# Reading an antibody interface with lp_2058

Arginine is the signature residue of this site on UPF0213 protein lp_2058, from Lactobacillales. It recurs along a surface of helices, strands and loops, offering both a positive charge and a long stem to lean against. What should an antibody put opposite such a surface?

Target sequence: MASTSKPAASTTAIKKYYFYVLLCADQTLYGGFTDNLQRRLATHNAGKGAKYTRVRSRRPLQLIYHETFTDKSSALKAEYAFKHQSRAAKLKYLSAHDVKI

Starting antibody Fv: VH: QVQLQQSGPRLVRPSQTLSLTCAISGDSISSGGNNLSWIRQSPSRGLEWLGRTVVRFSGSNDYAVSVKSRITVNPDTSRNQFTLQLNSVTPEDTALYYCARMGPGDIDTSSYFDYWGQGTLVTVSS VL: QSALTQPASVSGSPGQSITISCTGTSSDIGGFDLVSWYQQHPDKAPKVLLYEVSKRPSGVSSRFSGSKSGNTASLTISGLQAEDQADYHCSSDGEEVPYVFGGGTKLTVL

In silico complex, binder last:
Amino acid sequence: MASTSKPAASTTAIKKYYFYVLLCADQTLYGGFTDNLQRRLATHNAGKGAKYTRVRSRRPLQLIYHETFTDKSSALKAEYAFKHQSRAAKLKYLSAHDVKI
Amino acid sequence: QVQLQQSGPRLVRPSQTLSLTCAISGDSISSGGNNLSWIRQSPSRGLEWLGRTVVRFSGSNDYAVSVKSRITVNPDTSRNQFTLQLNSVTPEDTALYYCARMGPGDIDTSSYFDYWGQGTLVTVSS
Amino acid sequence: QSALTQPASVSGSPGQSITISCTGTSSDIGGFDLVSWYQQHPDKAPKVLLYEVSKRPSGVSSRFSGSKSGNTASLTISGLQAEDQADYHCSSDGEEVPYVFGGGTKLTVL
Repeated sequence: MASTSKPAASTTAIKKYYFYVLLCADQTLYGGFTDNLQRRLATHNAGKGAKYTRVRSRRPLQLIYHETFTDKSSALKAEYAFKHQSRAAKLKYLSAHDVKI
Repeated sequence: QVQLQQSGPRLVRPSQTLSLTCAISGDSISSGGNNLSWIRQSPSRGLEWLGRTVVRFSGSNDYAVSVKSRITVNPDTSRNQFTLQLNSVTPEDTALYYCARMGPGDIDTSSYFDYWGQGTLVTVSS
Repeated sequence: QSALTQPASVSGSPGQSITISCTGTSSDIGGFDLVSWYQQHPDKAPKVLLYEVSKRPSGVSSRFSGSKSGNTASLTISGLQAEDQADYHCSSDGEEVPYVFGGGTKLTVL
């Protein structure tokens, strides 16, 4: 059902927001928020992202999961909920969404 | 139980390539926990991390600045091994070489080198 | 030359406590809580004692403890025993290089 044409620049375009999870090279998980997944991943891999991912041993990173929202508040709530869990709980959440590490 | 077993020459002539192999038993290097490094030790410099491969992230090798122009670390998943190649060696490369595995970070929070090979003393001399 | 600075040697008597320092920069020890300590007996590979500044893996004696202040991390060994005579290495992750080690400290138990 995906369109293959570029949408025209229009007032009907809906801005999207993402909660996302990265797998770090040190095998830790990083949860984040963005409106552009690929740009944010590139920023993290360049060492210019969050303090957590500025640690060289945590790079490169891999995008392993995301959720799409039409409002910023919902995306931020998802990010907060994920970041405030133990690693075991994070892995359980990801497994429940068919993400294997 | 996981074991790392090293092999390779103990004497290498200056300007040649130093090649060492580390074979892993008790676990597959293709599994998601394999962050595999070479570390050397000498009286003058102590322990020195040289480079790593992260098997899950193909092509994502990282190397110490001091050796970056001369080093390659490669996994060989078919033999459950990984290798060190250090080109253009000099006597300053004389050291005890270790392979090591870094455990998964933040899983009851192992982010240290948890398994080490037995060490290979390599002398670079005419 | 090592990126982290440790004293070359320390000594103590059985039953005493000793402390080994490890000094780096704001881009490694100072900026992050990712210091590890390794014990190395003669002719053996290093073995981890502490990680993330102060955490002990299972099986490591509670006589080993760690802390940091600013750019300096410390390993403390309490109730010193003869078998603690070994080399001790600190390491840290950092922004610029993945893993840096100190030069090592030889502990002599007198």

Every structure and every change in binding described here comes from computer assessment of predicted interfaces, not from measurement. Antibody residues are marked heavy or light and are numbered sequentially along each chain. Each trial mutates the reference, meaning the best design so far, and is compared with it.

## Trial 1: heavy Asn35→Asp

Heavy Asn35, in CDR-H1, hydrogen-bonds to the backbone of target Ala25. Is aspartate here bad news for binding?

Result: Yes, predicted binding suffers badly, and no reliable pose emerges. Asparagine's amide can donate a hydrogen bond to a backbone carbonyl and charged aspartate cannot, which may explain why a similar shape is not enough.

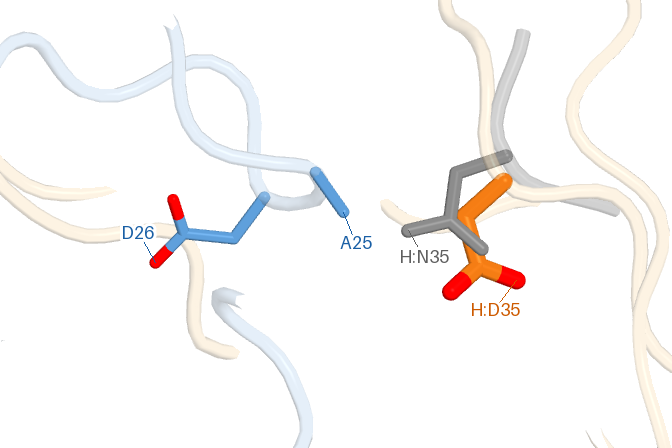
Heavy Asn35→Asp laid onto the earlier pose near target Ala25 and Asp26, with the old side chain gray, the new one orange and target residues blue. Each close-up shows one of several predicted models, with close polar atoms joined by dashes; the discussion ignores those that don't recur across predictions.

## Trial 2: heavy Arg52→Phe, Val54→Ile and Ser60→Tyr

In CDR-H2, heavy Arg52 hydrogen-bonds to the backbone of target Ser57 and Arg59, heavy Val54 grazes target Ala25 and Gln27, and heavy Ser60 rests on target Pro60. What are these mutations likely to do to binding?

Result: Diminish it greatly, by prediction. The variant cannot be placed with confidence. Phenylalanine cannot supply arginine's hydrogen bonds, though added bulk at the other two positions could also be responsible.

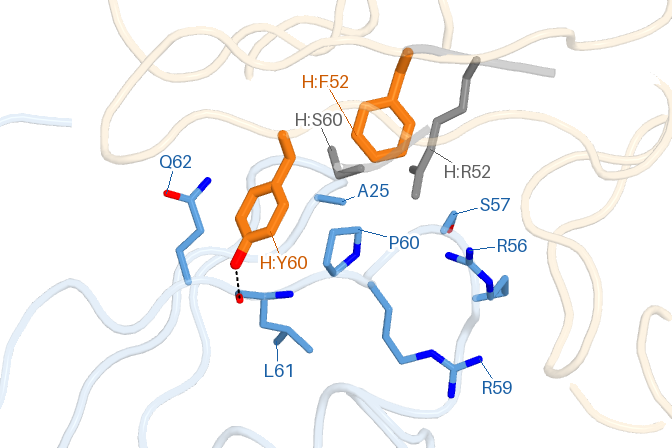
Heavy Arg52→Phe and Ser60→Tyr, with target residues including Ser57, Arg59 and Pro60.

## Trial 3: heavy Pro104→Val and Asp106→Gln, light Gly94→Ala

In CDR-H3, heavy Pro104 skims target Gln27, and heavy Asp106 skims target Thr28 and Arg87. Light Gly94, in CDR-L3, shares a backbone hydrogen bond with target Arg56. If built, would this variant outbind the reference?

Result: Most likely yes, the prediction says, and it becomes the reference. Heavy Val104 packs against target Gln27 and Arg87, heavy Gln106 brushes that same arginine, and light Ala94 keeps the backbone bond. Heavy Phe57 gains contact with target Ala25, while light Glu95 loses a hydrogen bond to target Arg59. Fuller packing may help, but the three mutations share the credit.

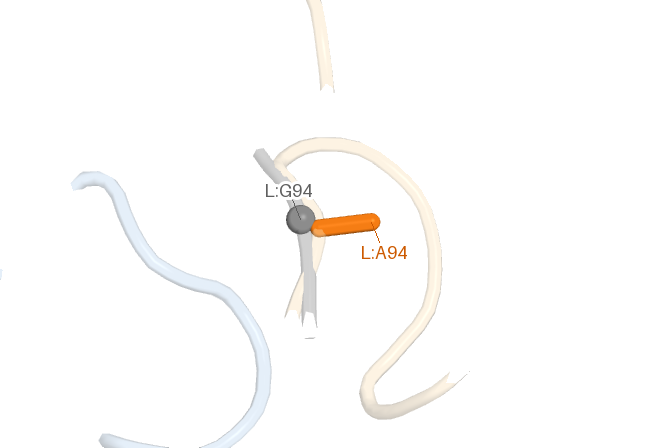
Light Gly94→Ala, with no target residue close enough to draw.

## Trial 4: heavy Val104→Lys, light Pro98→Asn

Heavy Val104 lies against target Gln27 and Arg87, and light Pro98, in CDR-L3, against target Arg56 and Ser57. Frankly, does this pair spell trouble?

Result: Yes, computed binding falls. Heavy Lys104 keeps only target Gln27, light Asn98 keeps only target Ser57, and heavy Arg52 no longer packs against that serine. Both mutated positions lose an arginine contact, and lysine's charge is plausibly unwelcome near target Arg87.

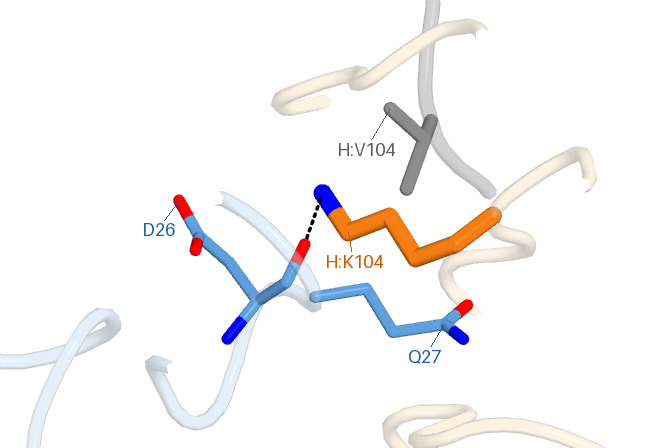
Heavy Val104→Lys near target Asp26 and Gln27, with the old binder laid onto the new pose.

## Trial 5: light Phe32→Tyr

Light Phe32, in CDR-L1, sets its ring against target Lys51 and Val55. What is an added hydroxyl likely to do?

Result: Enhance binding, as modelled, so the mutation is carried forward. Light Tyr32 keeps both contacts, and elsewhere heavy Arg52 gains a hydrogen bond to the backbone of target Arg56. A more polar ring may suit a lysine neighbour, but no new local bond explains the gain.

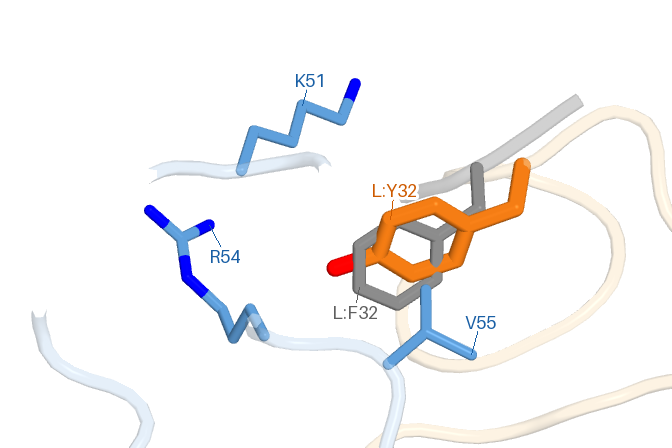
Light Phe32→Tyr beside target Lys51, Arg54 and Val55.

## Trial 6: heavy Gln106→Asp

Heavy Gln106 has no consistent contact with the target in the current reference. Would a variant with the original aspartate restored bind better?

Result: Probably not; it is predicted to fall short. Heavy Asp106 only grazes target Arg87. Heavy Asn35 gains a hydrogen bond to target Ala25 and heavy Asp108 a salt bridge to target Lys90, while heavy Arg52 loses its bond to target Arg56. These mixed changes offer no clear explanation, but the single mutation does isolate a preference for glutamine.

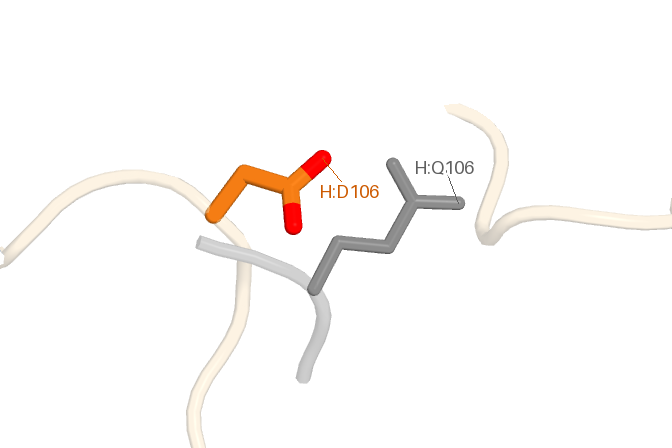
Heavy Gln106→Asp, with no target residue near enough to show.

## Trial 7: light Leu34→Phe and Pro98→Leu

Light Leu34, in CDR-L1, touches target Val55, and light Pro98 touches target Arg56 and Ser57. Are larger hydrophobic side chains bad news?

Result: Yes, predicted binding drops steeply. Yet light Phe34 reaches target Tyr52, Val55 and Arg58, light Leu98 keeps proline's partners, and heavy Asn35 and Met102 gain contacts. Against that, heavy Arg52 loses its bond to target Arg56, and light Glu95 its packing with target Arg54. The bulk may unsettle the fit, although the contacts hardly explain so large a loss.

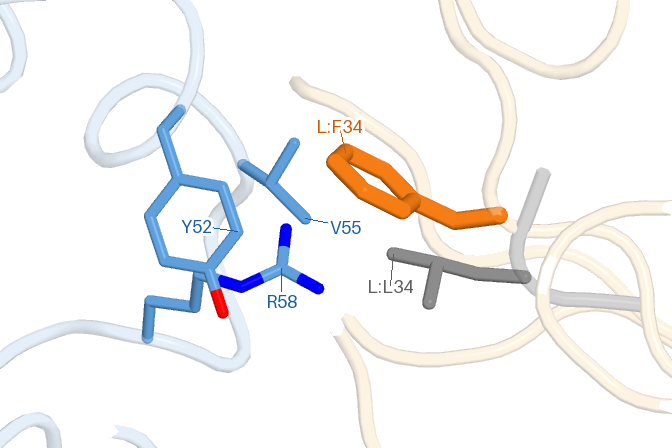
Light Leu34→Phe with target Tyr52, Val55 and Arg58.

## Trial 8: light Leu34→Gln and Val97→Asp

Light Leu34 sits on target Val55, while light Val97, in CDR-L3, just reaches target Arg56. What are polar replacements likely to do?

Result: Weaken computed binding severely, leaving no trustworthy pose to inspect. Glutamine may be a poor partner for a nonpolar valine, but its effect cannot be separated from the aspartate's.

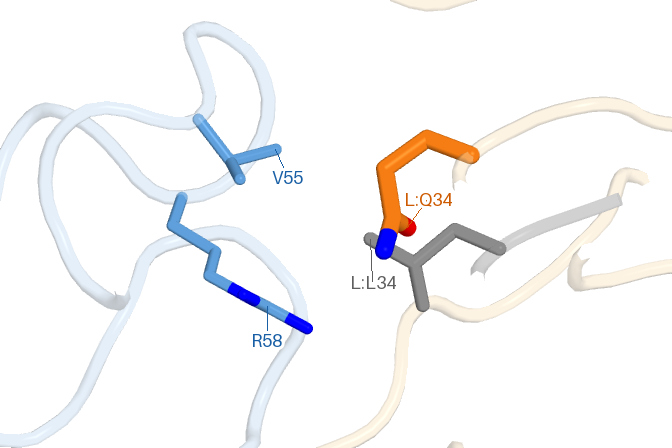
Light Leu34→Gln with target Val55 and Arg58.

## Trial 9: heavy Met102→Leu and Ile107→Ser

In CDR-H3, heavy Met102 has no stable target contact, and heavy Ile107 only brushes target Arg87. Assuming this variant were built, would it beat the reference?

Result: Most likely, yes: predicted binding improves, and this is the new reference. Heavy Leu102 packs against target Asp26 and bonds through its backbone to target Gln27, while heavy Ser107 skims target Gln85 and Arg87. Heavy Asn35 engages target Ala25 and Gln27, and heavy Arg56 bonds to the backbone of target Lys100, though heavy Arg52 loses its bond to target Arg56. Together, the mutations may seat the loop more snugly.

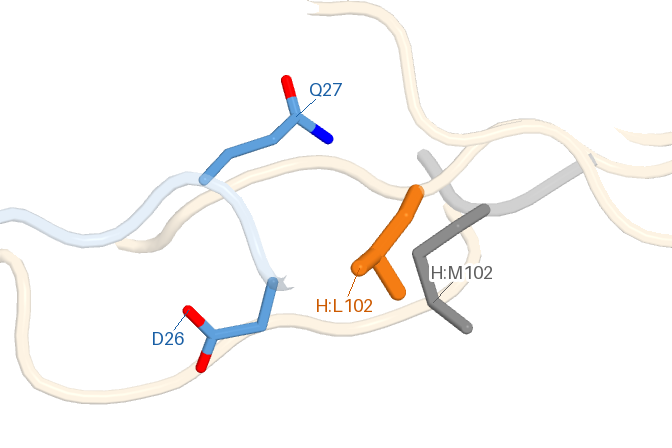
Heavy Met102→Leu beside target Asp26 and Gln27.

## Trial 10: heavy Asn35→Ser and Asp108→Thr

Heavy Asn35 contacts target Ala25 and Gln27. Heavy Asp108, in CDR-H3, nestles against target Thr28, hydrogen-bonds to the backbone of target Leu29, and forms salt bridges with target Arg87 and Lys90. Honestly, will two small hydroxyl side chains hurt?

Result: Yes, modelled binding suffers. Heavy Ser35 scarcely reaches its partners. Heavy Thr108 touches target Arg87 and hydrogen-bonds to target Tyr52 and Lys90, but the salt bridges vanish, as do hydrogen bonds from heavy Gln106 and Ser111. Lost charge and shortened reach could both contribute.

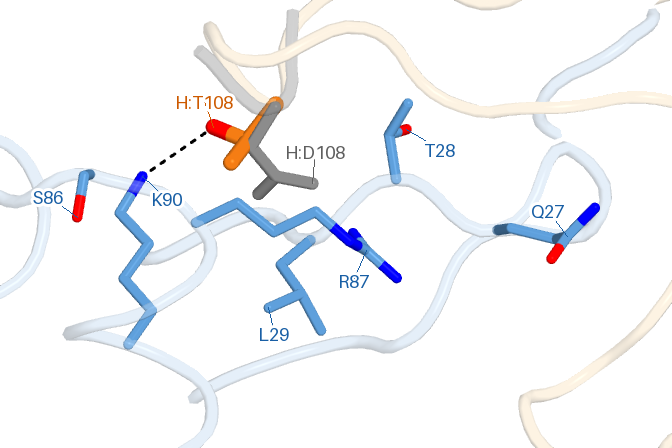
Heavy Asp108→Thr, with target residues including Thr28, Leu29, Arg87 and Lys90.

## Trial 11: heavy Asp108→Tyr

Now heavy Asp108, the partner of target Arg87 and Lys90, changes alone. What is an aromatic ring likely to do?

Result: Diminish binding, by prediction. Heavy Tyr108 packs against target Arg87 and Leu91 but gives up the salt bridges and the bond to target Leu29. Heavy Gln106 and Ser111 again lose their hydrogen bonds. Packing apparently cannot replace a compact carboxylate between two positive charges.

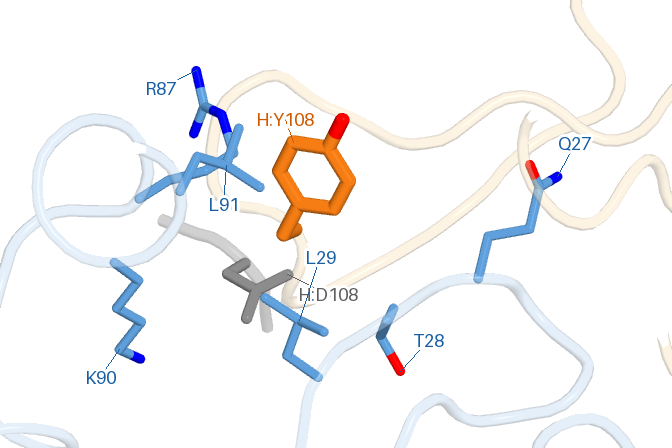
Heavy Asp108→Tyr, with target residues including Leu29, Arg87, Lys90 and Leu91.

## Trial 12: light Val97→Tyr and Pro98→Tyr

Light Val97 grazes target Arg56, and light Pro98 leans on target Arg56 and Ser57. Would a variant with two tyrosines outbind the reference?

Result: Probably not; its computed binding is weaker. Light Tyr97 stays marginal, while light Tyr98 keeps the packing and adds a hydrogen bond to target Arg56. The contacts do not account for the decline.

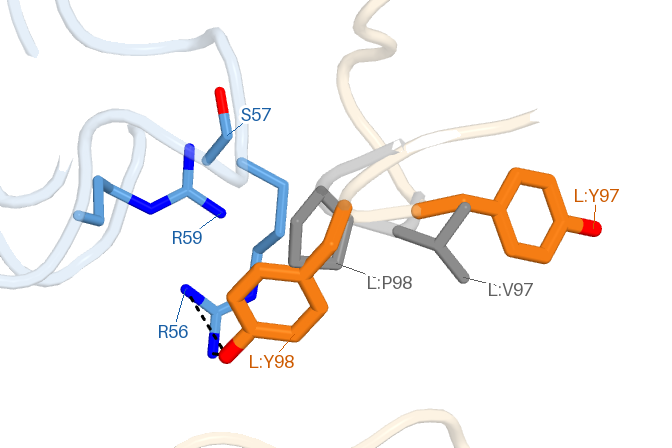
Light Pro98→Tyr and Val97→Tyr with target Arg56, Ser57 and Arg59.

## Trial 13: heavy Arg52→Glu and Asp108→Glu, light Glu95→Asp

Heavy Arg52 bonds to the backbone of target Ser57 and Arg59, heavy Asp108 pairs with target Arg87 and Lys90, and light Glu95, in CDR-L3, lies along target Arg54. Is this set of acids bad news?

Result: Yes, predicted binding is far poorer, with no dependable pose. Glutamate at heavy position 52 cannot donate arginine's hydrogen bonds, however positive the surrounding target is. The other two mutations keep their charge but alter its reach, which may also matter.

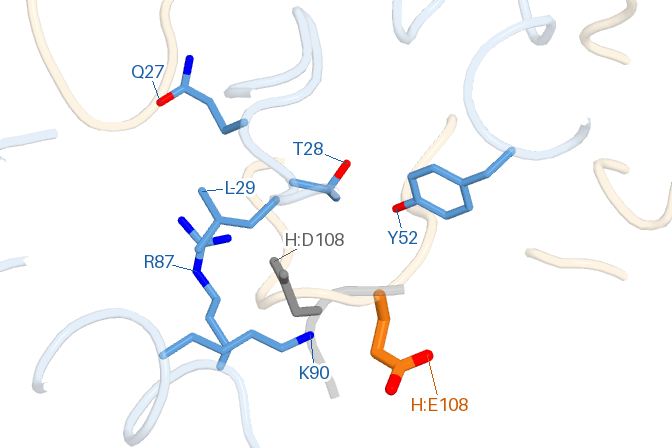
Heavy Asp108→Glu, with target residues including Leu29, Tyr52, Arg87 and Lys90.

## Trial 14: heavy Gly32→Arg and Arg52→Leu, light Glu95→Leu

Heavy Gly32, in CDR-H1, shares a backbone hydrogen bond with target Ile101. Heavy Arg52 holds target Ser57 and Arg59, and light Glu95 touches target Arg54. What is this trio likely to do?

Result: Lower the predicted binding. Heavy Arg32 and light Leu95 preserve their predecessors' contacts, but heavy Leu52 finds no steady partner and heavy Ser60 slips off target Pro60. That makes the missing heavy Arg52 the leading suspect, without isolating it.

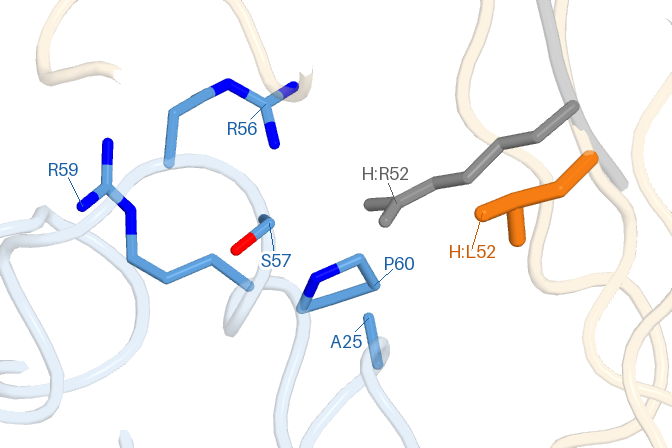
Heavy Arg52→Leu, with target residues including Ser57, Arg59 and Pro60.

## Trial 15: light Pro98→Ser and Tyr99→Lys

Both CDR-L3 residues rest on target Ser57, and light Pro98 also meets target Arg56. If built, would this variant beat the reference?

Result: Probably not; they are predicted to be about even, so the reference stays. Light Ser98 keeps only target Ser57, light Lys99 makes no lasting contact, and heavy Ser111 loses its bond to target Asp26. A new salt bridge from light Glu95 to target Arg54 may offset these losses.

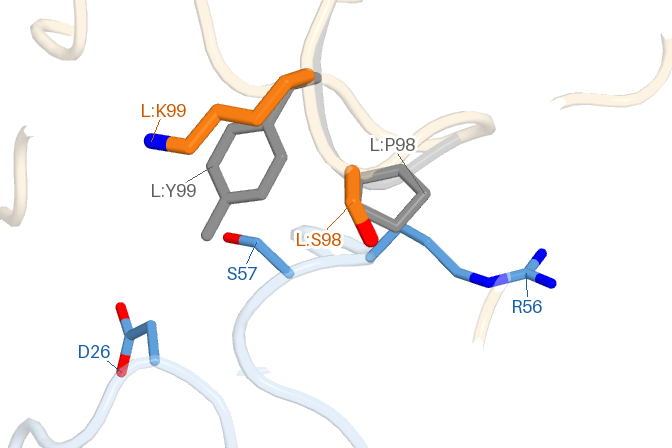
Light Pro98→Ser and Tyr99→Lys with target Asp26, Arg56 and Ser57.

## Trial 16: heavy Gly105→Ala

Heavy Gly105, in CDR-H3, makes glancing contact with target Arg87. Is an added methyl group bad news?

Result: No, it is neutral news for modelled binding, and glycine is kept. Heavy Ala105 makes the same faint contact, suggesting there is room for a methyl but little for it to grip.

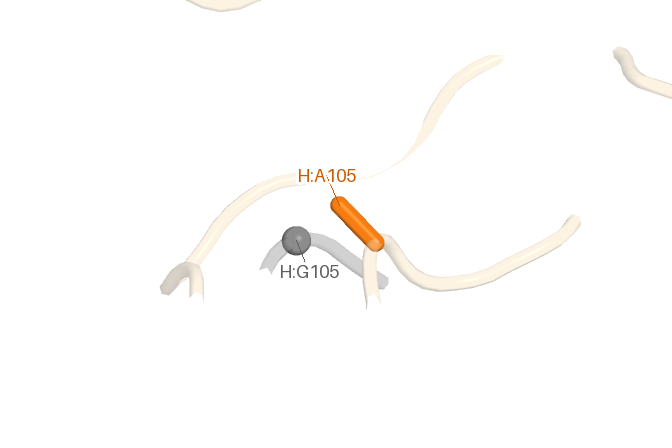
Heavy Gly105→Ala, with no target residue close enough to appear.

## Trial 17: heavy Asp108→Ser, light Tyr99→Arg

Heavy Asp108 bridges target Arg87 and Lys90, and light Tyr99 lies against target Ser57. What is this pair likely to do?

Result: Reduce the expected binding. Heavy Ser108 touches target Arg87 and hydrogen-bonds to target Tyr52 and Lys90, while light Arg99 only skims target Ser57. Heavy Thr109 gains packing with target Tyr52, but heavy Arg56, Gln106 and Ser111 lose contacts. As with threonine and tyrosine at heavy position 108, the missing salt bridges are a plausible cause.

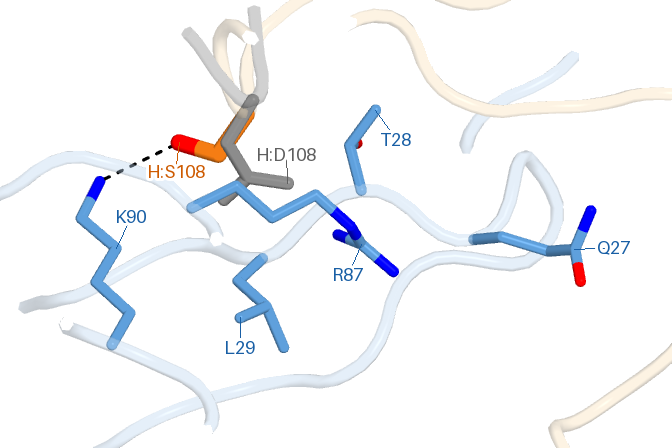
Heavy Asp108→Ser with target Gln27, Thr28, Leu29, Arg87 and Lys90.

## Trial 18: heavy Gly33→Asp and Ser111→Phe

Heavy Gly33, in CDR-H1, brushes target Gln27, and heavy Ser111, in CDR-H3, hydrogen-bonds to the backbone of target Asp26. Would this variant, once built, outbind the reference?

Result: Probably not; the prediction puts it behind. Heavy Asp33 stays peripheral, and heavy Phe111 trades the hydrogen bond for packing against target Asp26, Gln27 and Thr28. Heavy Asn35 and Val104 lose their packing with target Gln27, and heavy Arg56 its bond to target Lys100. The ring may be crowding out its neighbours.

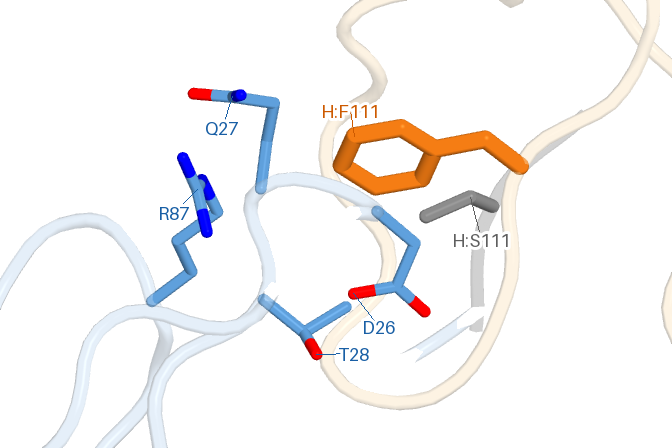
Heavy Ser111→Phe with target Asp26, Gln27, Thr28 and Arg87.

## What does this target want?

The best design of the series is the variant from trial 9, predicted to bind far better than the start and with a confidently modelled interface. It carries heavy Met102→Leu, Pro104→Val, Asp106→Gln and Ile107→Ser, plus light Phe32→Tyr and Gly94→Ala.

Final sequence: VH: QVQLQQSGPRLVRPSQTLSLTCAISGDSISSGGNNLSWIRQSPSRGLEWLGRTVVRFSGSNDYAVSVKSRITVNPDTSRNQFTLQLNSVTPEDTALYYCARLGVGQSDTSSYFDYWGQGTLVTVSS VL: QSALTQPASVSGSPGQSITISCTGTSSDIGGYDLVSWYQQHPDKAPKVLLYEVSKRPSGVSSRFSGSKSGNTASLTISGLQAEDQADYHCSSDAEEVPYVFGGGTKLTVL

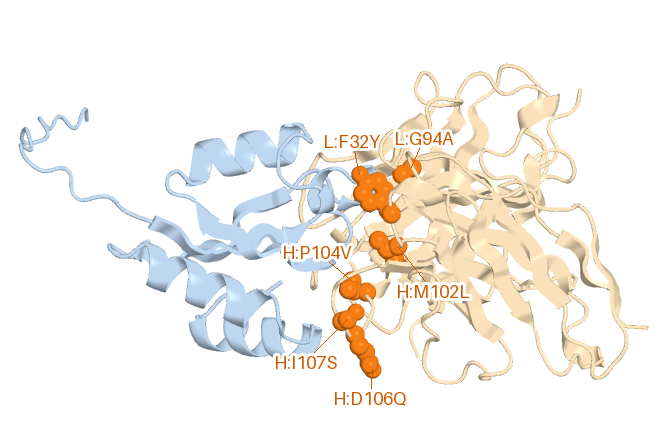
The whole final complex, with the target pale blue, the binder pale orange and side chains that differ from the start as orange spheres.

The predictions favor precisely placed polar groups: aspartate at heavy 108 between target Arg87 and Lys90, and hydrogen-bond donors facing the target's backbone at heavy Asn35, Arg52 and Ser111. Single mutations support heavy Asn35 and Asp108, whereas the case for the other two rests on combinations.

Around these, they favor moderate hydrophobic side chains at heavy Leu102, heavy Val104 and light Leu34, along with small ones at heavy Ser107 and light Ala94, all judged only in company. Light Tyr32, against target Lys51 and Val55, is individually preferred to phenylalanine, as is heavy Gln106 to aspartate. Heavy Phe57 covers the patch around target Leu23 and Pro60, and heavy Asp62 pairs with target Arg56, though neither is varied here.

The predictions argue against adding acids merely because the target is rich in arginine, against removing the donors that hold its backbone, and against assuming that a larger ring helps because it touches more.